The target is the tRNA threonylcarbamoyladenosine biosynthesis protein TsaE, from Bacteroidota.

Target sequence: MEITIKSLDTIHEAAKEFIKGMGKGKVFAFYGKMGAGKTTFIKALCEVLGVEDVITSPTFSLINEYTDGQGNPIYHFDFYRIKKLEEVYDMGYEDYFYSGCLCLLEWPELIEGILPEDVVKITIEEQADGTRKLVCS

Starting minibinder sequence: GLEEFKAMIRRMSPEELRRFNREFKRLYYLFMQAYYDAKRAGTATGAQRRMAARLKAYRRAIMDQLQAQ

Here is the predicted structure of the unmutated complex.
């Protein structure tokens, strides 16, 4: 799956395209440089799914839980500030990754070794023309 | 138990441990999927719960050993 985000004006259209391509995937790991648009895209995705909660990156809390428009949980993680895997073990990450609920992970690099087998890895890169390209692997 | 498991993986070479880890990750995933499916359905057994706890501890031990190498 490859999606182009032309601008902020079209980001919700890109999120709808992403939803159509999600298939049965539940755990999505977002890669990209700071400022590449990971949090902005995750916000748009949650909004399209009917989340009414305030959507912000949970950099200090490690996890935010939202409720989508159908009452299902969405778990939003940010691993930017973790120093050791013990922090992730202590939160009980298995209860989220194996919950069957949507999990959206920012900064997954330190936790590569504990990502579930069925993780979908997403890379967001800024292009020369200012657009963002989202590539699923 | 856990201490015997730790001793076993400590004796592995880095290559052996990486190979073991790949196989363990696959089995871990399959078990956890089945276990959490059973939890949602209200059919999870005590034996499954105890095995889940054991596998979580083993997973942590493998990750600790990989980092030590």
């Amino acid at each position: 799956m490859e999606i182009t985000i032309k601008s902020l004006d079209t980001i919700h259209e890109a999120a709808k395209e992403f939803i159509k391509g999600m298939g049965k995937g539940k755990v999505f790991a977002f890669y990209g440089k700071m400022g590449a648009g990971k949090t902005t895209f995750i916000k748009a995705l949650c909004e399209v799914l009917g989340v009414e909660d305030v959507i912000t990156s949970p950099t200090f809390s490690l996890i935010n839980e939202y409720t989508d428009g159908q009452g299902n949980p969405i778990y939003h993680f940010d691993f930017y500030r973790i120093k050791k895997l013990e922090e992730v073990y202590d939160m009980g990450y298995e209860d989220y990754f194996y919950s069957g609920c949507l999990c959206l992970l920012e900064w997954p690099e330190l936790i590569e070794g504990i990502l579930p087998e069925d993780v979908v890895k997403i890379t967001i890169e800024e292009q020369a023309d200012g657009t963002r390209k989202l590539v699923c692997s | 138990g856990l201490e015997e498991f730790k001793a076993m993986i400590r004796r592995m070479s880095p290559e052996e441990l990486r190979r073991f880890n790949r196989e363990f990750k696959r089995l871990y995933y399959l078990f956890m999927q089945a276990y959490y499916d059973a939890k949602r359905a209200g059919t999870a057994t005590g034996a499954q719960r105890r095995m889940a706890a054991r596998l979580k501890a083993y997973r942590r031990a493998i990750m600790d050993q990989l980092q030590a190498q």

All structures and binding changes described here come from computational prediction, and none has been measured in the lab.

## Mutant 1

What happens when the starting binder receives R60F and D64W in helix 3?

Result: The mutant ranks far lower, so the starting binder remains the working design. Binder R60 rests against target Y89, while binder D64 sits near the like-charged target E86. Removing that repulsion might be expected to help, but with both aromatic residues in place no reliable binding pose is predicted. The loss of the arginine or the added bulk may outweigh any relief.

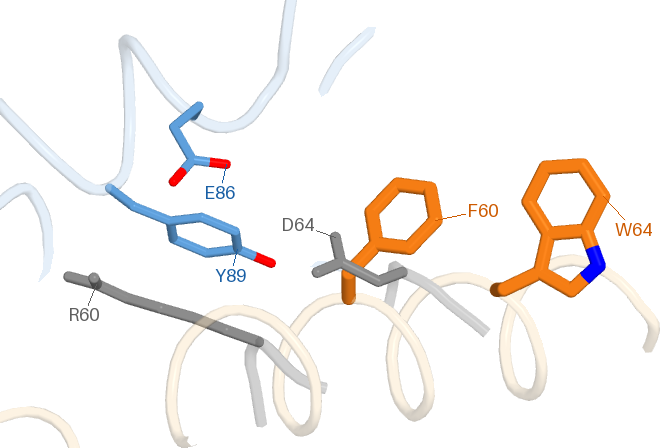
R60F and D64W near target E86 and Y89, with old side chains in gray, new ones in orange and target residues in blue. Dashes in these pictures mark polar contacts in a single prediction; only those that persist from model to model count as bonds in the text.

## Mutant 2

How does the binder fare with M32W in helix 2 and R60Y in helix 3?

Result: The modelled interaction gets much weaker. In the working design, M32 lies against target Y98 and R60 against target Y89. Both flexible side chains become rigid rings, which may fit these tyrosines poorly, although the mutant's placement is too uncertain to show this.

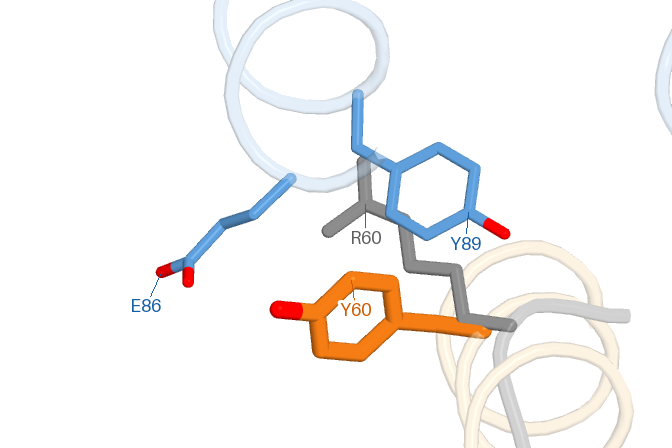
R60Y with target E86 and Y89.

## Mutant 3

What do Y36F and R40L, both in binder helix 2, do?

Result: They are predicted to impair binding severely. Binder Y36 contacts target E94, D95 and Y98 and hydrogen-bonds to D95, while binder R40 hydrogen-bonds to the backbone of target Y98 and S99. Neither new side chain can donate a hydrogen bond, a plausible reason why no dependable complex emerges.

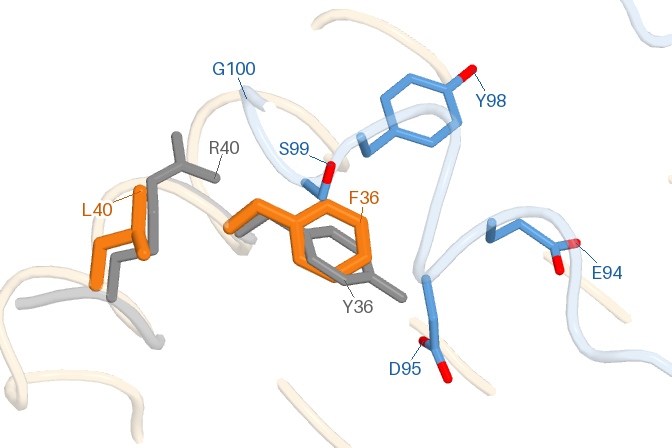
Y36F and R40L overlaid on the working design's pose, with target E94, D95, Y98, S99 and G100.

## Mutant 4

What is the effect of K56R and M63L in binder helix 3?

Result: This mutant ranks much lower. Binder K56 lies against target E94, and binder M63 against target L85 and G113. The substitutions preserve positive charge and hydrophobicity respectively, yet the binder can no longer be placed with confidence. Side-chain shape therefore seems to matter at one or both sites.

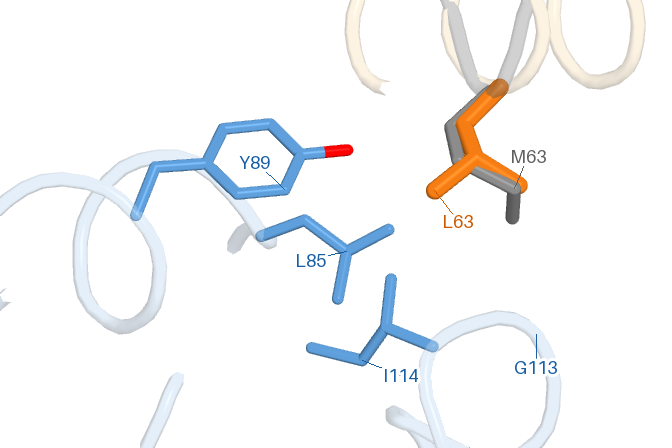
M63L overlaid on the working design's pose, with target L85, Y89, G113 and I114.

## Mutant 5

How does Y28L in binder helix 2 combine with M63N in helix 3?

Result: The modelled interaction gets weaker. Leucine cannot keep the hydrogen bond from Y28 to target E94, and asparagine puts a short polar group where methionine meets target L85 and G113. Either could be costly, and the mutant's own contacts are too uncertain to separate them.

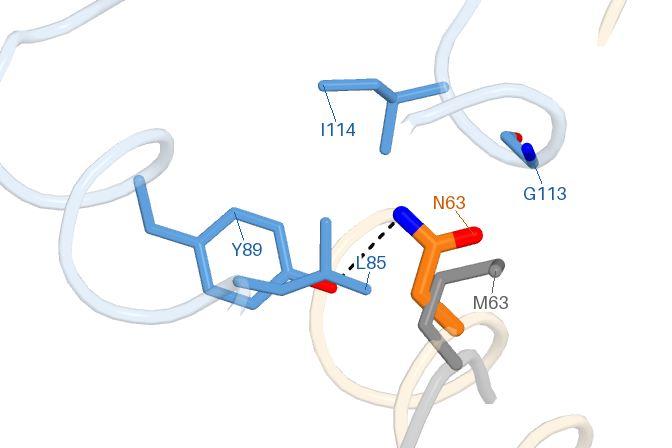
M63N with target L85, Y89, G113 and I114.

## Mutant 6

What follows from F5L in binder helix 1 and R54E in helix 3?

Result: Predicted binding is essentially unchanged, and the substitutions are not kept. Neither position touches the target consistently, before or after. That probably explains why even a charge reversal makes so little difference.

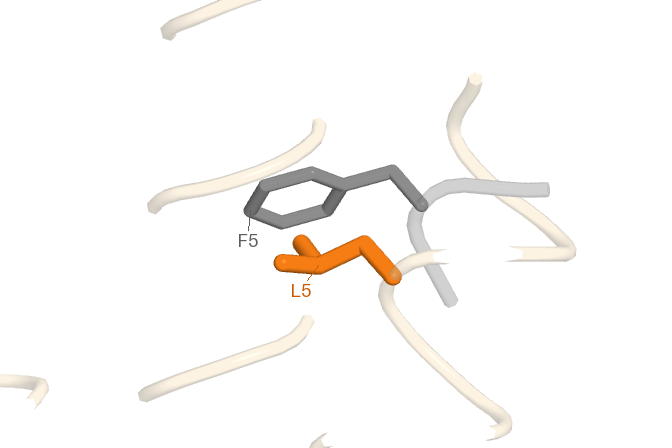
F5L, with no target residue near enough to be drawn.

## Mutant 7

What if Y28L is paired with R40K, also in binder helix 2?

Result: The pair is predicted to impair binding greatly, and the bound arrangement becomes uncertain. Leucine again lacks the hydroxyl that bonds to target E94. Lysine keeps the charge of R40 but not its broad guanidinium group, which may be needed to reach the backbone of both target Y98 and S99.

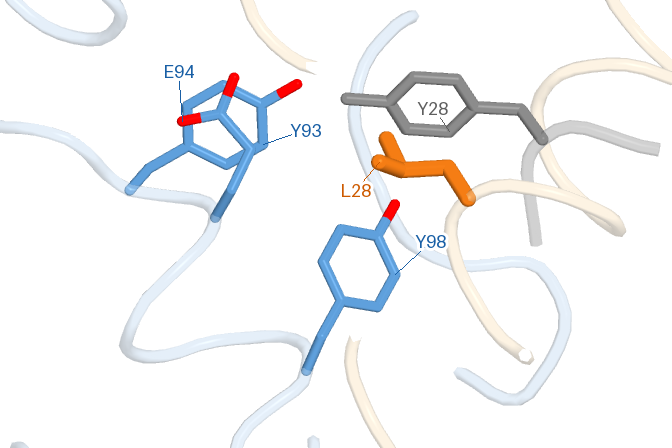
Y28L with target Y93, E94 and Y98.

## Mutant 8

Where does a binder with Y36R in helix 2 and R60Q in helix 3 rank?

Result: It ranks far below the working design, with no trustworthy pose. Arginine might seem suited to the acidic target E94 and D95, but it may not reproduce the way the Y36 ring fits against them and Y98. Glutamine also shortens and neutralizes the side chain that meets target Y89.

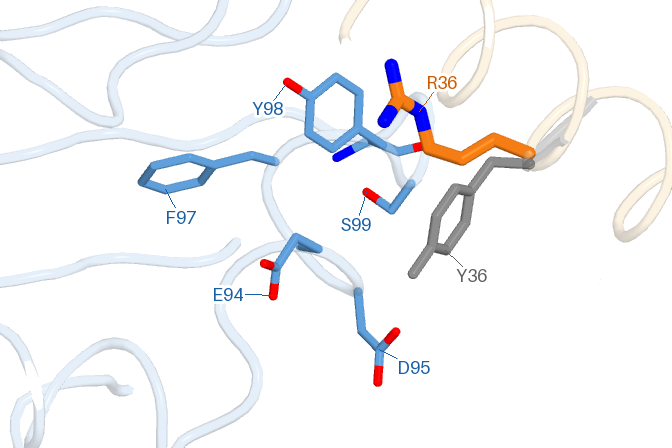
Y36R overlaid on the working design's pose, with target E94, D95, F97, Y98 and S99.

## Mutant 9

How does the binder respond to R40Q in helix 2 and K56N in helix 3?

Result: The modelled interaction becomes far weaker, and no clear binding mode remains. Shorter, neutral residues replace the arginine that bonds to the target backbone and the lysine beside target E94. Lost reach and lost positive charge are both plausible penalties on this acidic surface.

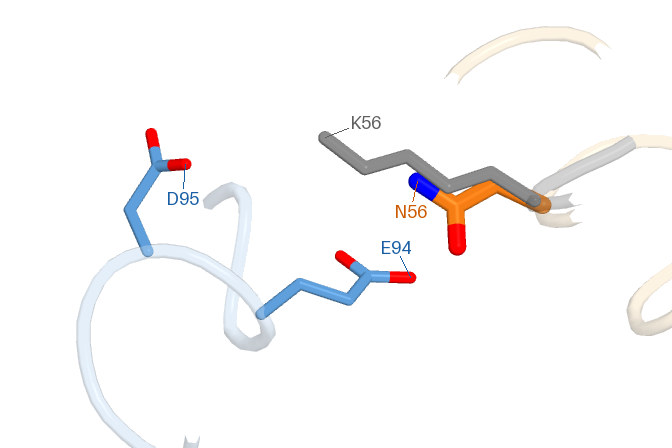
K56N overlaid on the working design's pose, with target E94 and D95.

## Mutant 10

What comes of Y36Q in binder helix 2 together with R60K in helix 3?

Result: The mutant ranks much lower. Glutamine can form hydrogen bonds but lacks the ring that Y36 sets against target E94, D95 and Y98. Lysine stays positive but offers target Y89 no flat guanidinium group. Lost packing is a reasonable guess, though there is no reliable mutant complex to confirm it.

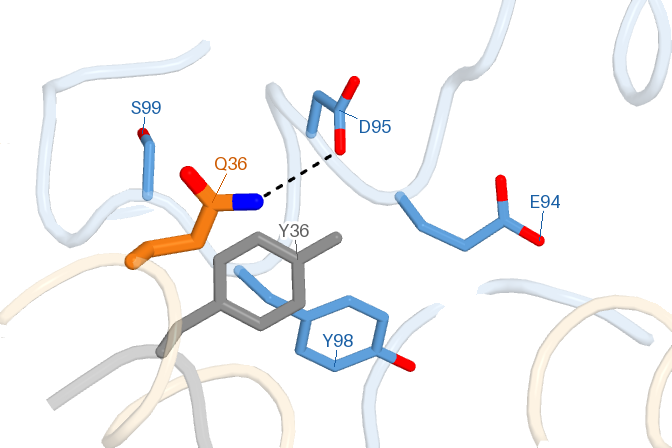
Y36Q with target E94, D95, Y98 and S99.

## Mutant 11

What do K25I and K39W in binder helix 2 change?

Result: They are predicted to impair binding sharply, leaving the binder without a settled placement. K25 only grazes target G113 and E117, as K39 does target D95, so direct contacts do not explain so large an effect. The lysines may contribute longer-range attraction to the acidic target.

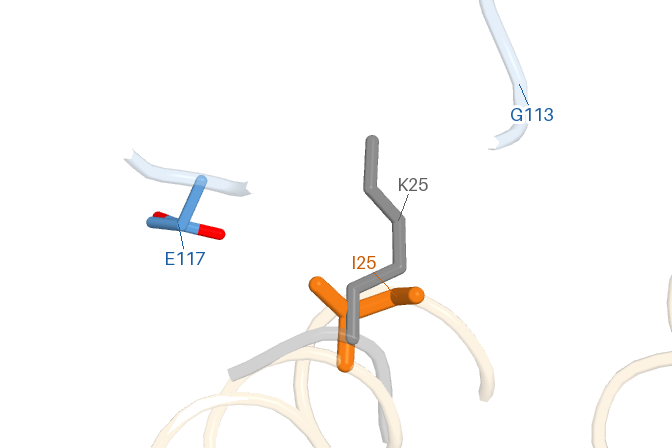
K25I overlaid on the working design's pose, with target G113 and E117.

## Mutant 12

What happens with Q33K in binder helix 2 and R59M in helix 3?

Result: The mutant ranks higher and becomes the working design. Binder Q33 brushes target Y98 and D118, whereas K33 brushes only Y98. M59 gives up the arginine's hydrogen bond to the backbone of target G113 and touches that residue only lightly, but binder K25 now bonds there instead. This handover may compensate for the arginine, and K33 preserves the binder's net charge. Neither substitution can be credited alone.

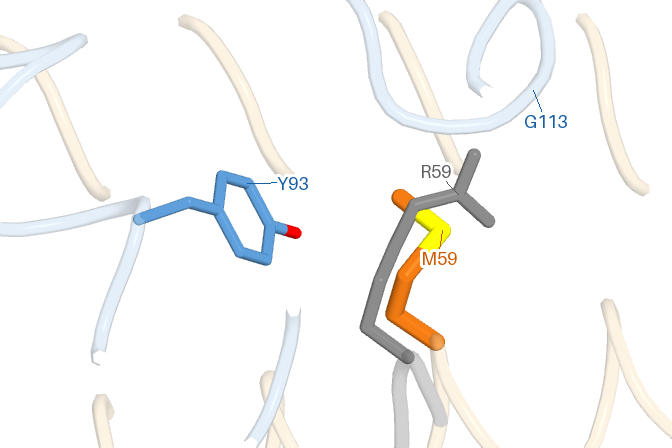
R59M with target Y93 and G113.

## Mutant 13

How does this working design fare with L27E and Y28M in helix 2?

Result: The modelled interaction gets much weaker. Binder position 27 has no lasting target contact with either residue. Binder Y28 hydrogen-bonds to target E94 and leans on target Y98, while M28 hardly reaches them. Elsewhere, binder R40 loses its bond to the backbone of target Y98, although binder K25 gains one to that of target L115. The missing tyrosine is the likelier cause, but the added negative charge could contribute.

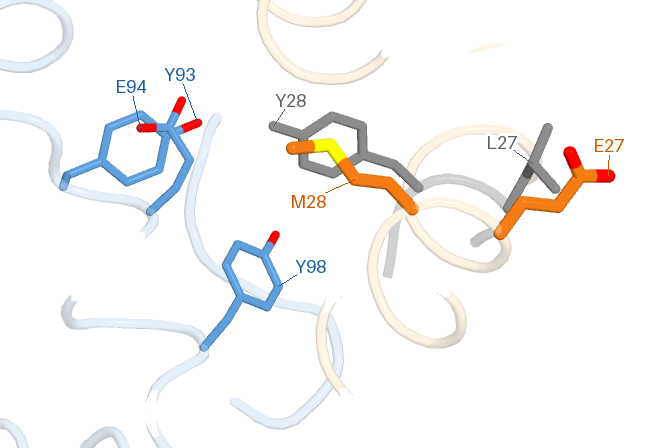
Y28M and L27E with target Y93, E94 and Y98.

## Mutant 14

What is the effect of Y28R and Y36F in binder helix 2?

Result: This mutant ranks far lower and has no convincing bound pose. Both original tyrosines combine contact with target Y98 and a hydrogen bond to an acid, target E94 for Y28 and target D95 for Y36. Arginine keeps a donor without the ring, and phenylalanine the ring without a donor. At least one site may need both features.

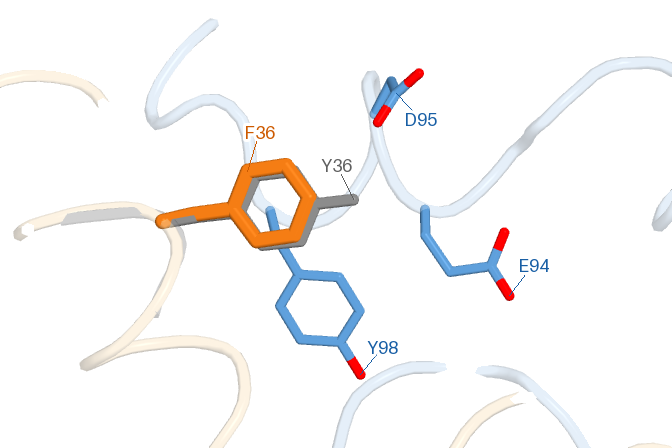
Y36F with target E94, D95 and Y98.

## Mutant 15

What follows from N21H and A34R in binder helix 2?

Result: They are predicted to improve binding greatly, and both join the working design. N21 has no consistent target contact, but H21 rests on target G113 and hydrogen-bonds to its backbone. Binder K25 moves its backbone bond from target G113 to E112 while settling against G113, and binder Y28 gains packing against target E94.

Histidine's ring, able both to pack and to hydrogen-bond, appears to suit the backbone left accessible by a glycine. Position 34 makes no steady contact before or after, but its new positive charge may also help.

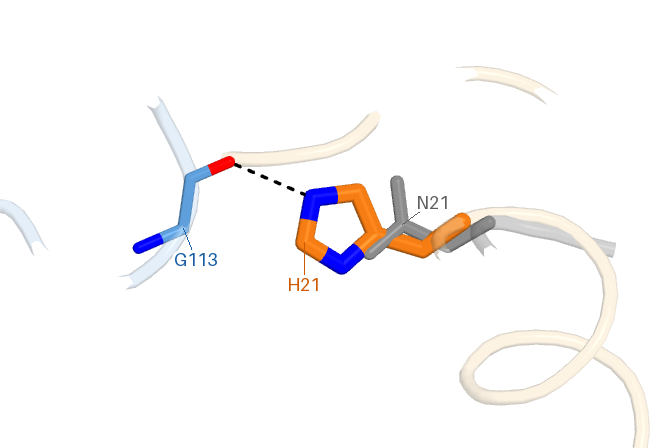
N21H with target G113.

## Mutant 16

What if the working design now takes H21N and K33E in helix 2?

Result: The modelled interaction weakens markedly, and the binder's position becomes uncertain. H21N removes the ring that engages target G113. K33E replaces a lysine that now lies against target Y98 with an acid, in the vicinity of target D118. Earlier working designs hold a pose with N21, so charge repulsion probably adds to the loss.

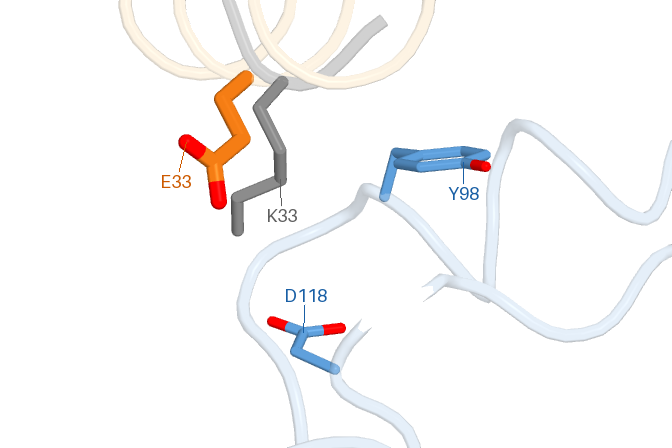
K33E with target Y98 and D118.

## Mutant 17

How do Y36Q in binder helix 2 and M63T in helix 3 perform together?

Result: The mutant ranks much lower and is set aside. Q36 still contacts target Y98 but loses the tyrosine's packing against target E94 and D95 and its hydrogen bond to D95. T63 keeps contact with target G113 and gains a hydrogen bond to target Y89, but lacks methionine's contact with target L85 and I114. Binder K25 also loses its hold on target E112 and G113, and binder Y28 its packing against E94. The new bond apparently cannot offset these losses.

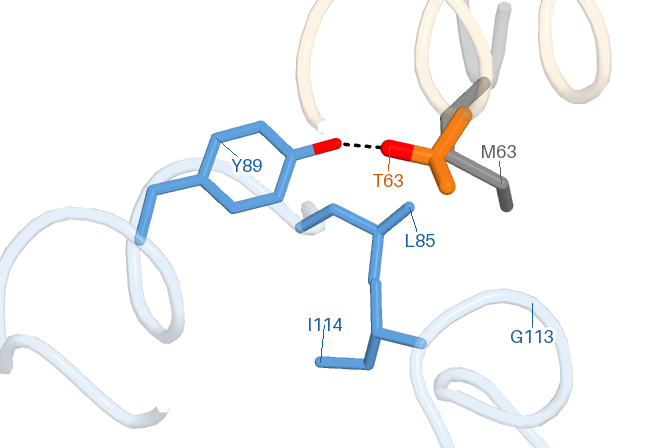
M63T with target L85, Y89, G113 and I114.

## The final design

The best design is mutant 15, which carries N21H, Q33K, A34R and R59M. It ranks far higher than the starting binder, and its interface is predicted with confidence.

Final sequence: GLEEFKAMIRRMSPEELRRFHREFKRLYYLFMKRYYDAKRAGTATGAQRRMAARLKAYMRAIMDQLQAQ

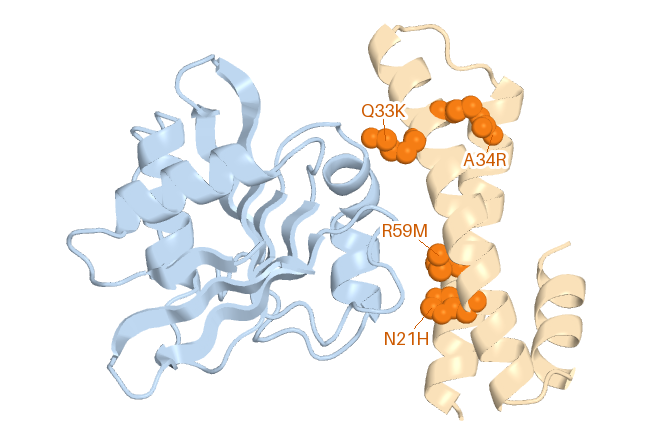
The final complex, with the target in pale blue, the binder in pale orange and side chains that differ from the start as orange spheres.

## What does this target want from a binder?

Around target E94, D95 and Y98, the predictions favor tyrosines at binder positions 28 and 36, where a ring packs and a hydroxyl bonds to an acid. Binder Y29, never substituted, plays a similar role at target Y98 and D118. Binder M32 and K33 also lie against Y98, with R40 reaching the target backbone and K56 meeting target E94.

Along the target loop from E112 to I114, the favored binder offers hydrogen-bond donors, H21 and K25, and flexible hydrophobic side chains, M59 and M63. M63 also reaches target L85, while the long side chain of binder R60 rests on target Y89.

The predictions disfavor replacing the tyrosines at 28 and 36, shortening or branching residue 63, putting aromatic rings at 60, and removing positive charge that faces the acidic surface, with R59M as an exception when paired with Q33K. Even conservative replacements at contact sites deserve caution. Because every mutant carries two substitutions, these preferences for individual positions remain inferences.